# Mutating a Minibinder Against a NIPSNAP Family Protein

Target, a NIPSNAP family protein from *Paraburkholderia*: MIYELRQYTPNPEKESIMRERFLKTLPLFEKHGLTLVFATNPVEDPRQLWYVLSFESEPARVAAWAAFLADPEWLEIKKQSEVGGPVLQEIKKSILAGDSAVAEALAASK

Starting binder: DEQLLKLFSSLSKEEQLVFFIMMFEQFKRQMKQLLEESAKSGDEKEKEALAEFLKQLVQMMQQLARAFVEYVRENFGGDASQ

In silico complex, binder last:
Amino acid sequence: MIYELRQYTPNPEKESIMRERFLKTLPLFEKHGLTLVFATNPVEDPRQLWYVLSFESEPARVAAWAAFLADPEWLEIKKQSEVGGPVLQEIKKSILAGDSAVAEALAASK
Amino acid sequence: DEQLLKLFSSLSKEEQLVFFIMMFEQFKRQMKQLLEESAKSGDEKEKEALAEFLKQLVQMMQQLARAFVEYVRENFGGDASQ
């Protein structure tokens, strides 16, 4: 398992567009094997969008992103959402390997 | 629980972050299982009990999300705290 945390900061006045675009994107994530674990708007900074994706492996993660980013439906969604300018000010990404030690620790905590 | 805290404390920061994520996956699987059980049930009292468990599970996931965000900001953020 590979996990990817993404932390989005929208440009001023782009918060609603960011959230609406993300919701439209979710079917495309499913189509291309980008599995959503959860998404949240942090209470302390509700303008941000945080979400975590899971993948079977690093090669699967690379392939899934490549397919999603090349999807004409995504390209159109992005184009329309950015008619008034870029939606995102910042994207932070963190890629984490699932570990058998962590899986064993979680199983022991049950 | 003391054992859970000891195990969590023995993990690296990245392993602890993965631990949070794997807990979300476990709660998501439990929610799916409860929804499937509710859909199969013909007993309204059983459906009501399952709905109550679902509410509790959602509340736990919301608390976990808040704890996750705070943990990431404290341990992986450039500006640690406000």

All structures and binding effects described here were computed, and none was measured experimentally.

## Candidate 1

The binder's helix 2 received two mutations, phenylalanine 19 to glycine and glutamate 25 to histidine. Phe19 had rested against target Val102 and Leu106, while Glu25 had hydrogen-bonded to target Tyr3 and touched Val37.

The pair was predicted to be strongly deleterious. No reliable binding pose emerged. Glycine removed a large nonpolar side chain and may have loosened the helix, and histidine may have missed the hydrogen bond.

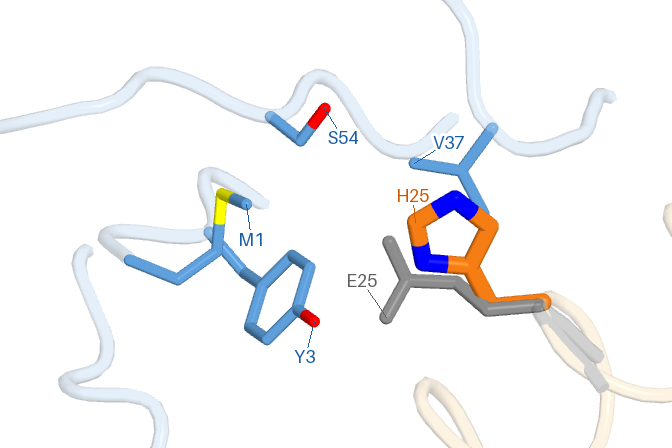
Glutamate 25 to histidine near target Tyr3 and Val37, with the old side chain gray, the new one orange and target residues blue. The close-ups each come from a single predicted structure, whose polar contacts are dashed; a bond that most other predictions lack is treated as absent in the text.

## Candidate 2

Mutations of leucine 11 to tyrosine and alanine 65 to glutamate were made in a binder loop and helix 3, respectively. Leu11 had contacted target Val102, and Ala65 had grazed target Thr40.

This candidate scored below the starting design and could not be placed confidently on the target. Tyrosine may have been too bulky, or glutamate's charge costly to bury.

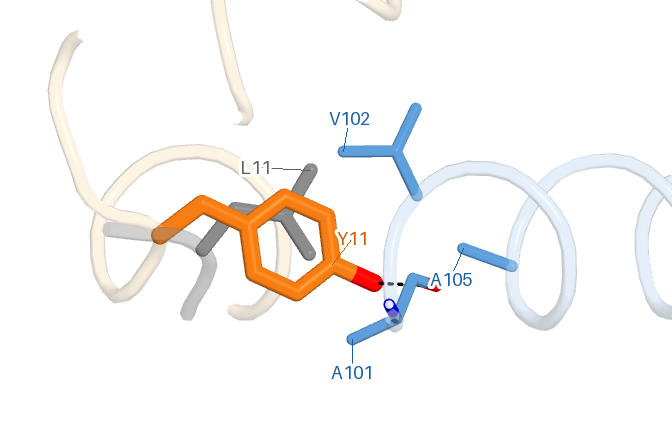
Leucine 11 to tyrosine beside target Ala101, Val102 and Ala105.

## Candidate 3

Helix 2 was mutated from glutamate 15 to phenylalanine and from phenylalanine 19 to leucine. Both original residues had touched target Val102. Glu15 also lay near the like-charged target Asp99, and Phe19 reached target Leu106.

The result was a far poorer predicted binder, with an uncertain pose. Any relief of charge repulsion was perhaps outweighed by crowding at position 15 or reduced packing at 19.

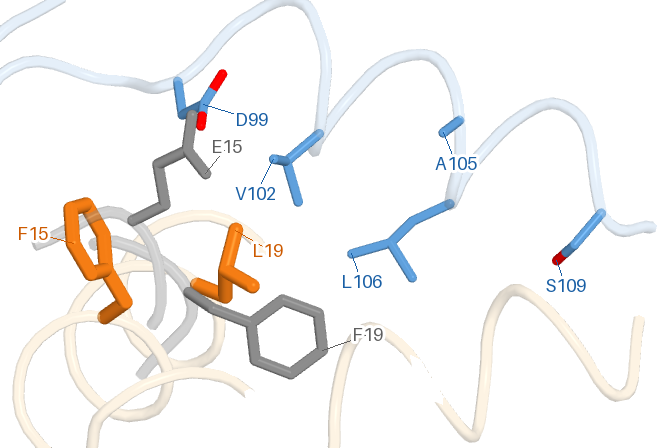
Glutamate 15 to phenylalanine and phenylalanine 19 to leucine, with target Asp99, Val102 and Leu106.

## Candidate 4

This candidate combined leucine 17 to lysine with glutamate 25 to glutamine, both in helix 2. Leu17 had lain against target Leu96, and Glu25 had supplied the hydrogen bond to target Tyr3.

It scored far below the starting design, and its position on the target was unresolved. Lysine plausibly suited the leucine partner poorly, while neutral glutamine may have accepted a weaker hydrogen bond than glutamate.

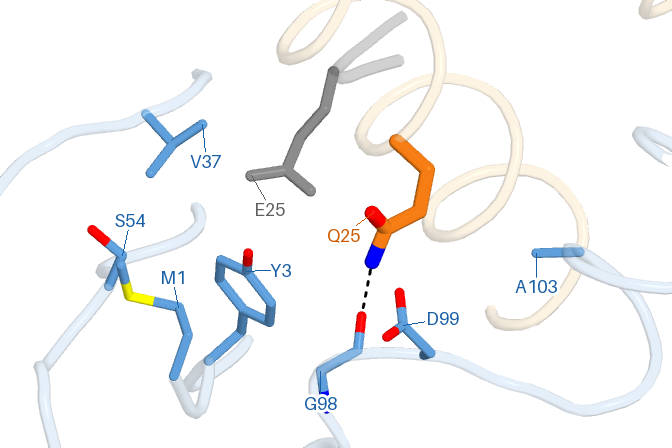
Glutamate 25 to glutamine near target Tyr3, Val37 and Ser54.

## Candidate 5

Two further helix 2 mutations were valine 18 to threonine and phenylalanine 24 to tryptophan. Val18 had nestled among target Tyr3, Leu96 and Val102, and Phe24 had met target Phe38.

Together they were predicted to be highly deleterious, leaving no dependable pose. Threonine may have put a hydroxyl into nonpolar surroundings, or tryptophan may have overfilled its space.

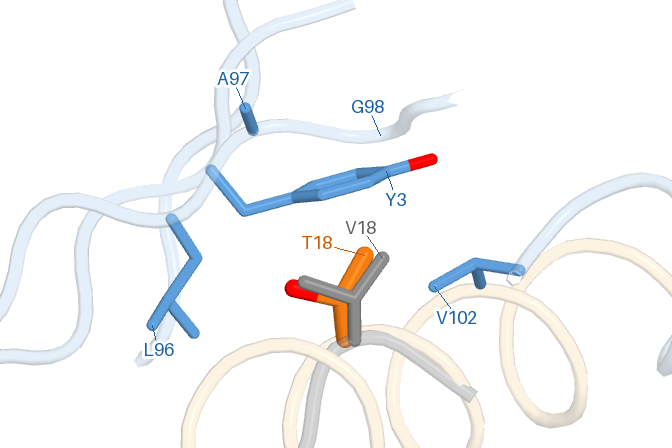
Valine 18 to threonine among target Tyr3, Leu96 and Val102.

## Candidate 6

A single mutation, valine 72 to methionine, altered helix 3 where it packed against Leu5 and Trp50 of the target's strands.

Predicted binding fell sharply, and no convincing complex formed. Because both side chains are hydrophobic, the loss suggested that shape mattered, with compact valine fitting better than long, flexible methionine.

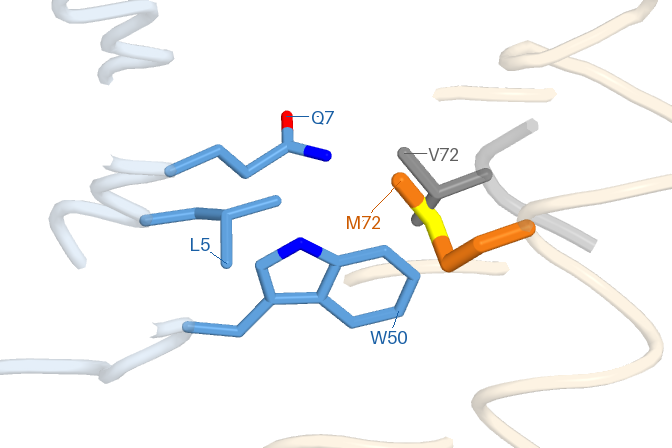
Valine 72 to methionine beside target Leu5, Gln7 and Trp50.

## Candidate 7

Here the mutations were leucine 11 to phenylalanine and glutamate 25 to phenylalanine. The loop leucine had touched target Val102, and the helix 2 glutamate had contacted target Tyr3 and Val37.

The candidate scored well below the starting design and lacked a trustworthy pose. Phenylalanine could not replace the hydrogen bond to Tyr3, although a ring at position 11 may also have been responsible.

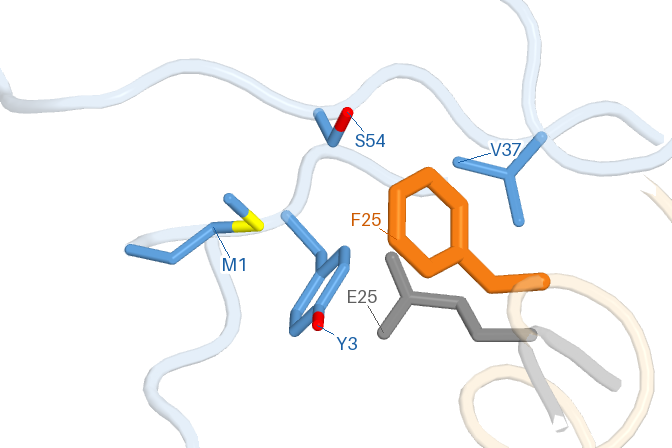
Glutamate 25 to phenylalanine near target Tyr3 and Val37.

## Candidate 8

Methionine 22 to phenylalanine was paired with phenylalanine 24 to histidine. From helix 2, Met22 had reached target Tyr3, Val102 and Ala103, while Phe24 had leaned on target Phe38.

This was a much poorer predicted binder, with no well-defined placement. A rigid ring may have fitted badly at 22, and polar histidine may have packed less well at 24.

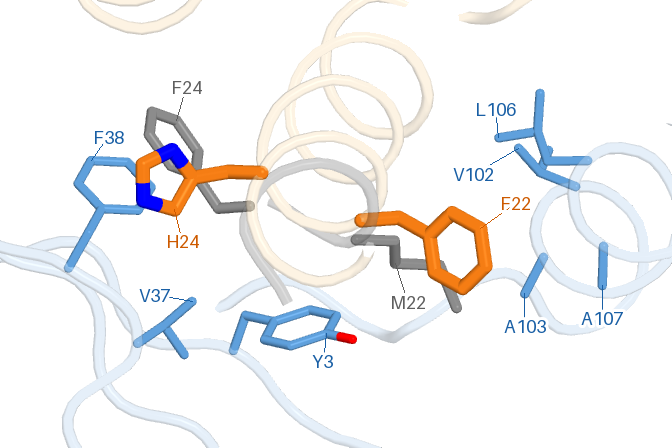
Methionine 22 to phenylalanine and phenylalanine 24 to histidine, with target Tyr3, Phe38, Val102 and Ala103.

## Candidate 9

The mutation glutamate 70 to lysine reversed a charge on helix 3. Glu70 had made no persistent contact with the target.

The mutation was predicted to be beneficial, and this became the best design so far. Lys70 made no persistent contact either, but binder Lys28 gained a hydrogen bond to the backbone of target Val37. Direct contacts did not explain the effect of position 70, though a longer-range attraction to target Glu44 was possible.

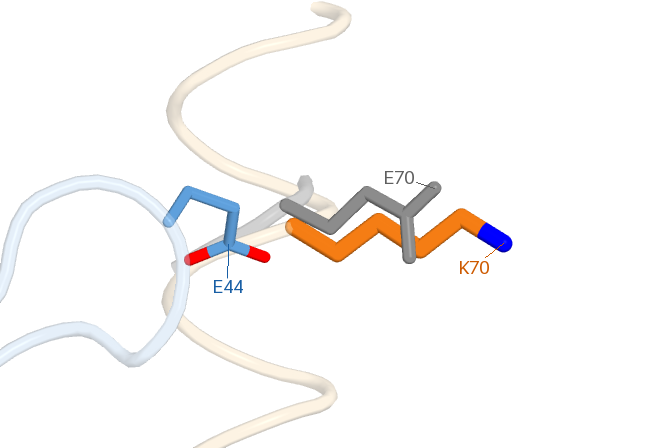
Glutamate 70 to lysine, shown with target Glu44.

## Candidate 10

The Lys70 design was mutated from valine 18 to alanine and from serine 81 to asparagine. Val18 had touched target Tyr3 and Val102, whereas Ser81, in the binder's tail, had no lasting partner.

The candidate scored far below the best design so far, and its pose was unreliable. Lost packing at 18 seemed the likelier cause, although the mutations were not separated.

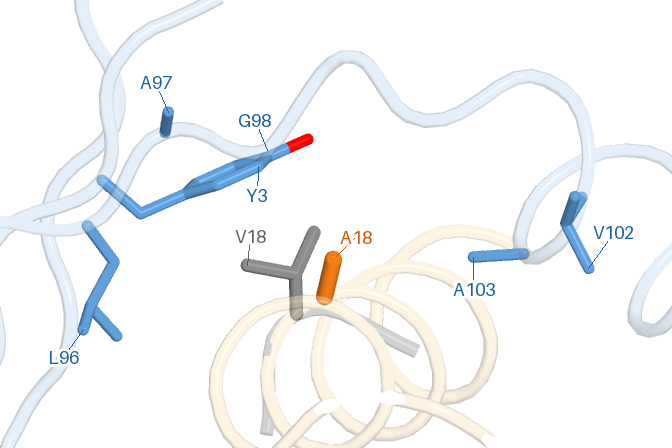
Valine 18 to alanine among target Tyr3, Leu96 and Val102.

## Candidate 11

Helix 2 next received isoleucine 21 to proline and phenylalanine 24 to serine. Ile21 had covered target Tyr3, Val37 and Val52, and Phe24 had contacted target Phe38.

The predicted effect was severely deleterious, with no credible pose. Proline interrupts a helix's backbone hydrogen bonds and serine offers little nonpolar surface, so both fold and packing may have suffered.

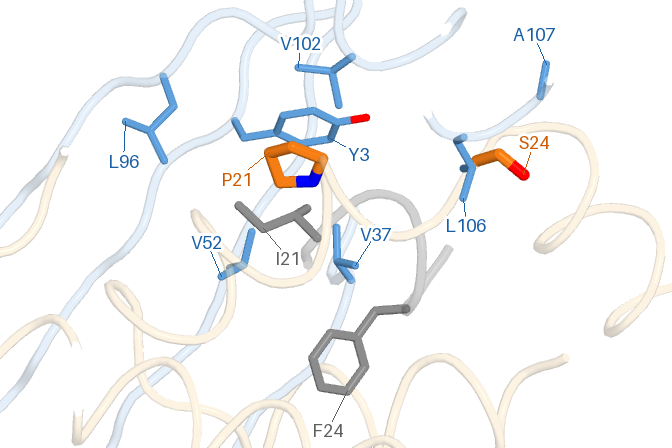
Isoleucine 21 to proline and phenylalanine 24 to serine, overlaid on the earlier design's pose with target Tyr3, Val37 and Val52.

## Candidate 12

Aspartate 1 to proline, at the binder's N-terminus, accompanied lysine 70 to glutamate in helix 3. Neither original residue had a stable target contact.

The candidate was a poorer predicted binder than the best design so far. Neither new residue engaged the target, though binder Met22 gained contact with target Leu106. The decline was consistent with undoing candidate 9, but proline could have contributed.

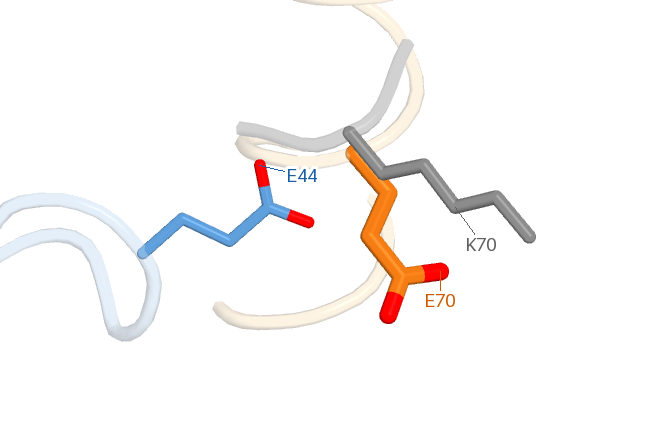
Lysine 70 to glutamate, shown with target Glu44.

## Candidate 13

The only mutation was glutamine 26 to histidine, in helix 2. Gln26 had brushed target Leu106.

It scored below the best design so far. His26 instead grazed target Lys110, and binder Met22 picked up Leu106. These small shifts offered no clear explanation.

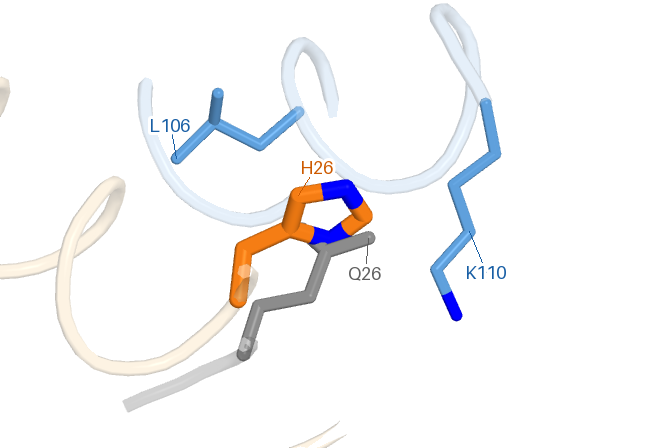
Glutamine 26 to histidine near target Leu106 and Lys110.

## Candidate 14

Methionine 22 to glutamine placed an amide on helix 2, where Met22 had touched target Tyr3, Val102 and Ala103.

The mutation was predicted to be roughly neutral and was not kept. Gln22 retained those contacts and hydrogen-bonded to the backbone of target Asp99 and Ala103, while binder Leu7 lost contact with target Ala105. The new bonds may only have repaid the cost of burying a polar group.

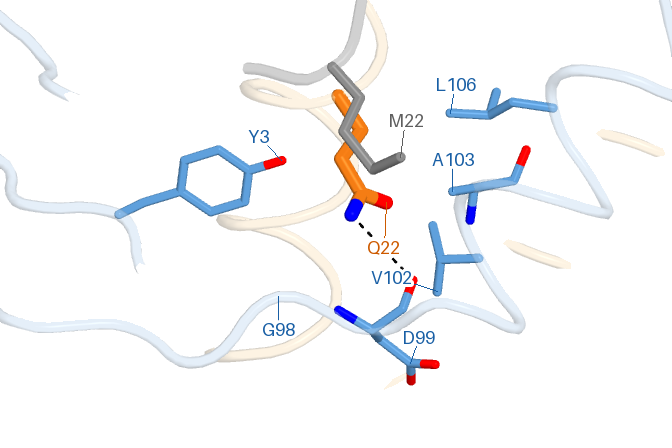
Methionine 22 to glutamine with target Tyr3, Asp99, Val102 and Ala103.

## Candidate 15

Alanine 65 to isoleucine enlarged a helix 3 side chain that had only just reached target Thr40.

The candidate scored far above the Lys70 design and replaced it as the best design so far. Ile65 packed against target Phe38 and Thr40, probably filling space that alanine had left empty. Binder Phe24 gained contact with target Val37, while binder Lys28 and Phe68 lost their packing against target Val37 and Trp50, respectively.

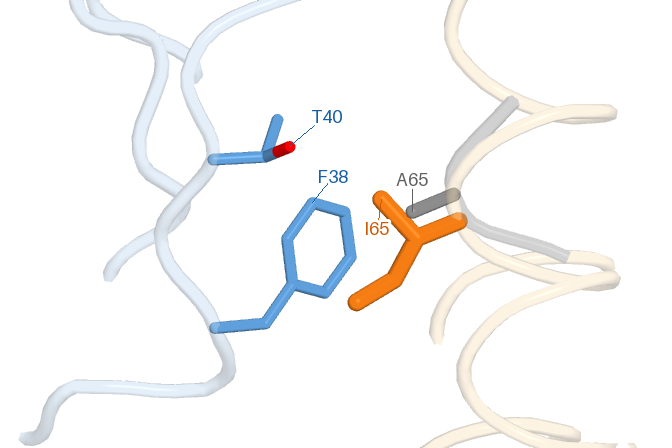
Alanine 65 to isoleucine beside target Phe38 and Thr40.

## Candidate 16

The design carrying Ile65 and Lys70 received glutamate 15 to glycine and methionine 22 to glutamine, both in helix 2. Glu15 had touched target Val102, and Met22 had contacted target Tyr3, Asp99 and Val102.

This was a better predicted binder, and both mutations were kept. Gly15 made no lasting target contact, while Gln22 preserved methionine's contacts and hydrogen-bonded to the Asp99 backbone. Binder Leu4 gained packing against target Ala105, Leu106 and Ser109, and binder Ile21 lost target Val37.

Removing a negative charge near Asp99 without adding bulk may have helped. However, Gly15 was never tested alone, and Gln22 had been neutral only in a design lacking Ile65, so neither could be credited separately.

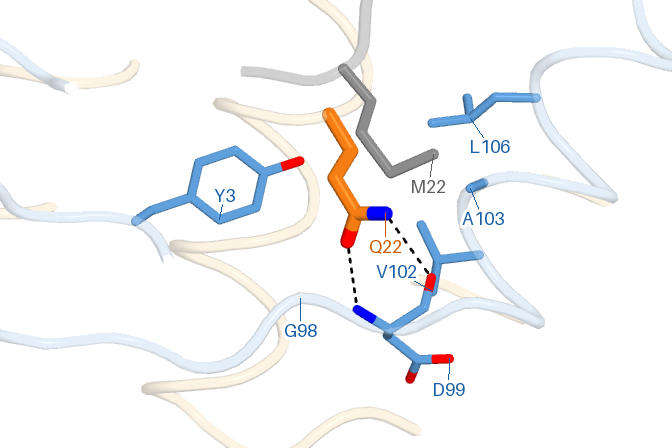
Methionine 22 to glutamine with target Tyr3, Asp99 and Val102.

## What the Predictions Favored

Candidate 16, carrying Gly15, Gln22, Ile65 and Lys70, was the best design overall. It scored far above the start and had a confidently modelled interface.

Final binder: DEQLLKLFSSLSKEGQLVFFIQMFEQFKRQMKQLLEESAKSGDEKEKEALAEFLKQLVQMMQQLIRAFVKYVRENFGGDASQ

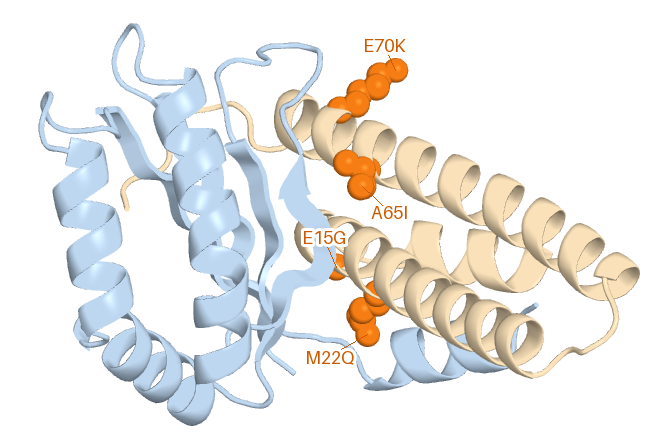
The final complex, with the target pale blue, the binder pale orange and side chains differing from the start as orange spheres.

The predictions favored closely fitted hydrophobic side chains over the target's strands. The clearest evidence was for isoleucine at binder position 65, against target Phe38 and Thr40, and compact valine at 72, against target Leu5 and Trp50. Binder Ile21, Phe24, Phe68 and Val69 extended this surface. Binder Leu17 and Val18 covered target Leu96, while Leu4, Leu11 and Phe19 lined the target helix bearing Val102 and Leu106.

Polar groups appeared to suit sites with hydrogen-bond partners: binder Glu25 with target Tyr3, Lys28 with the backbone of target Leu36 and Val37, and Gln22 with that of target Asp99. Lysine was favored over glutamate at 70, and glycine at 15 was favored in combination with Gln22.

The predictions argued against methionine at 72 and histidine at 26. With less certainty, because the mutations came in pairs, they also argued against rings at 11, proline within helix 2, and replacing binder Val18, Phe19, Phe24 or Glu25.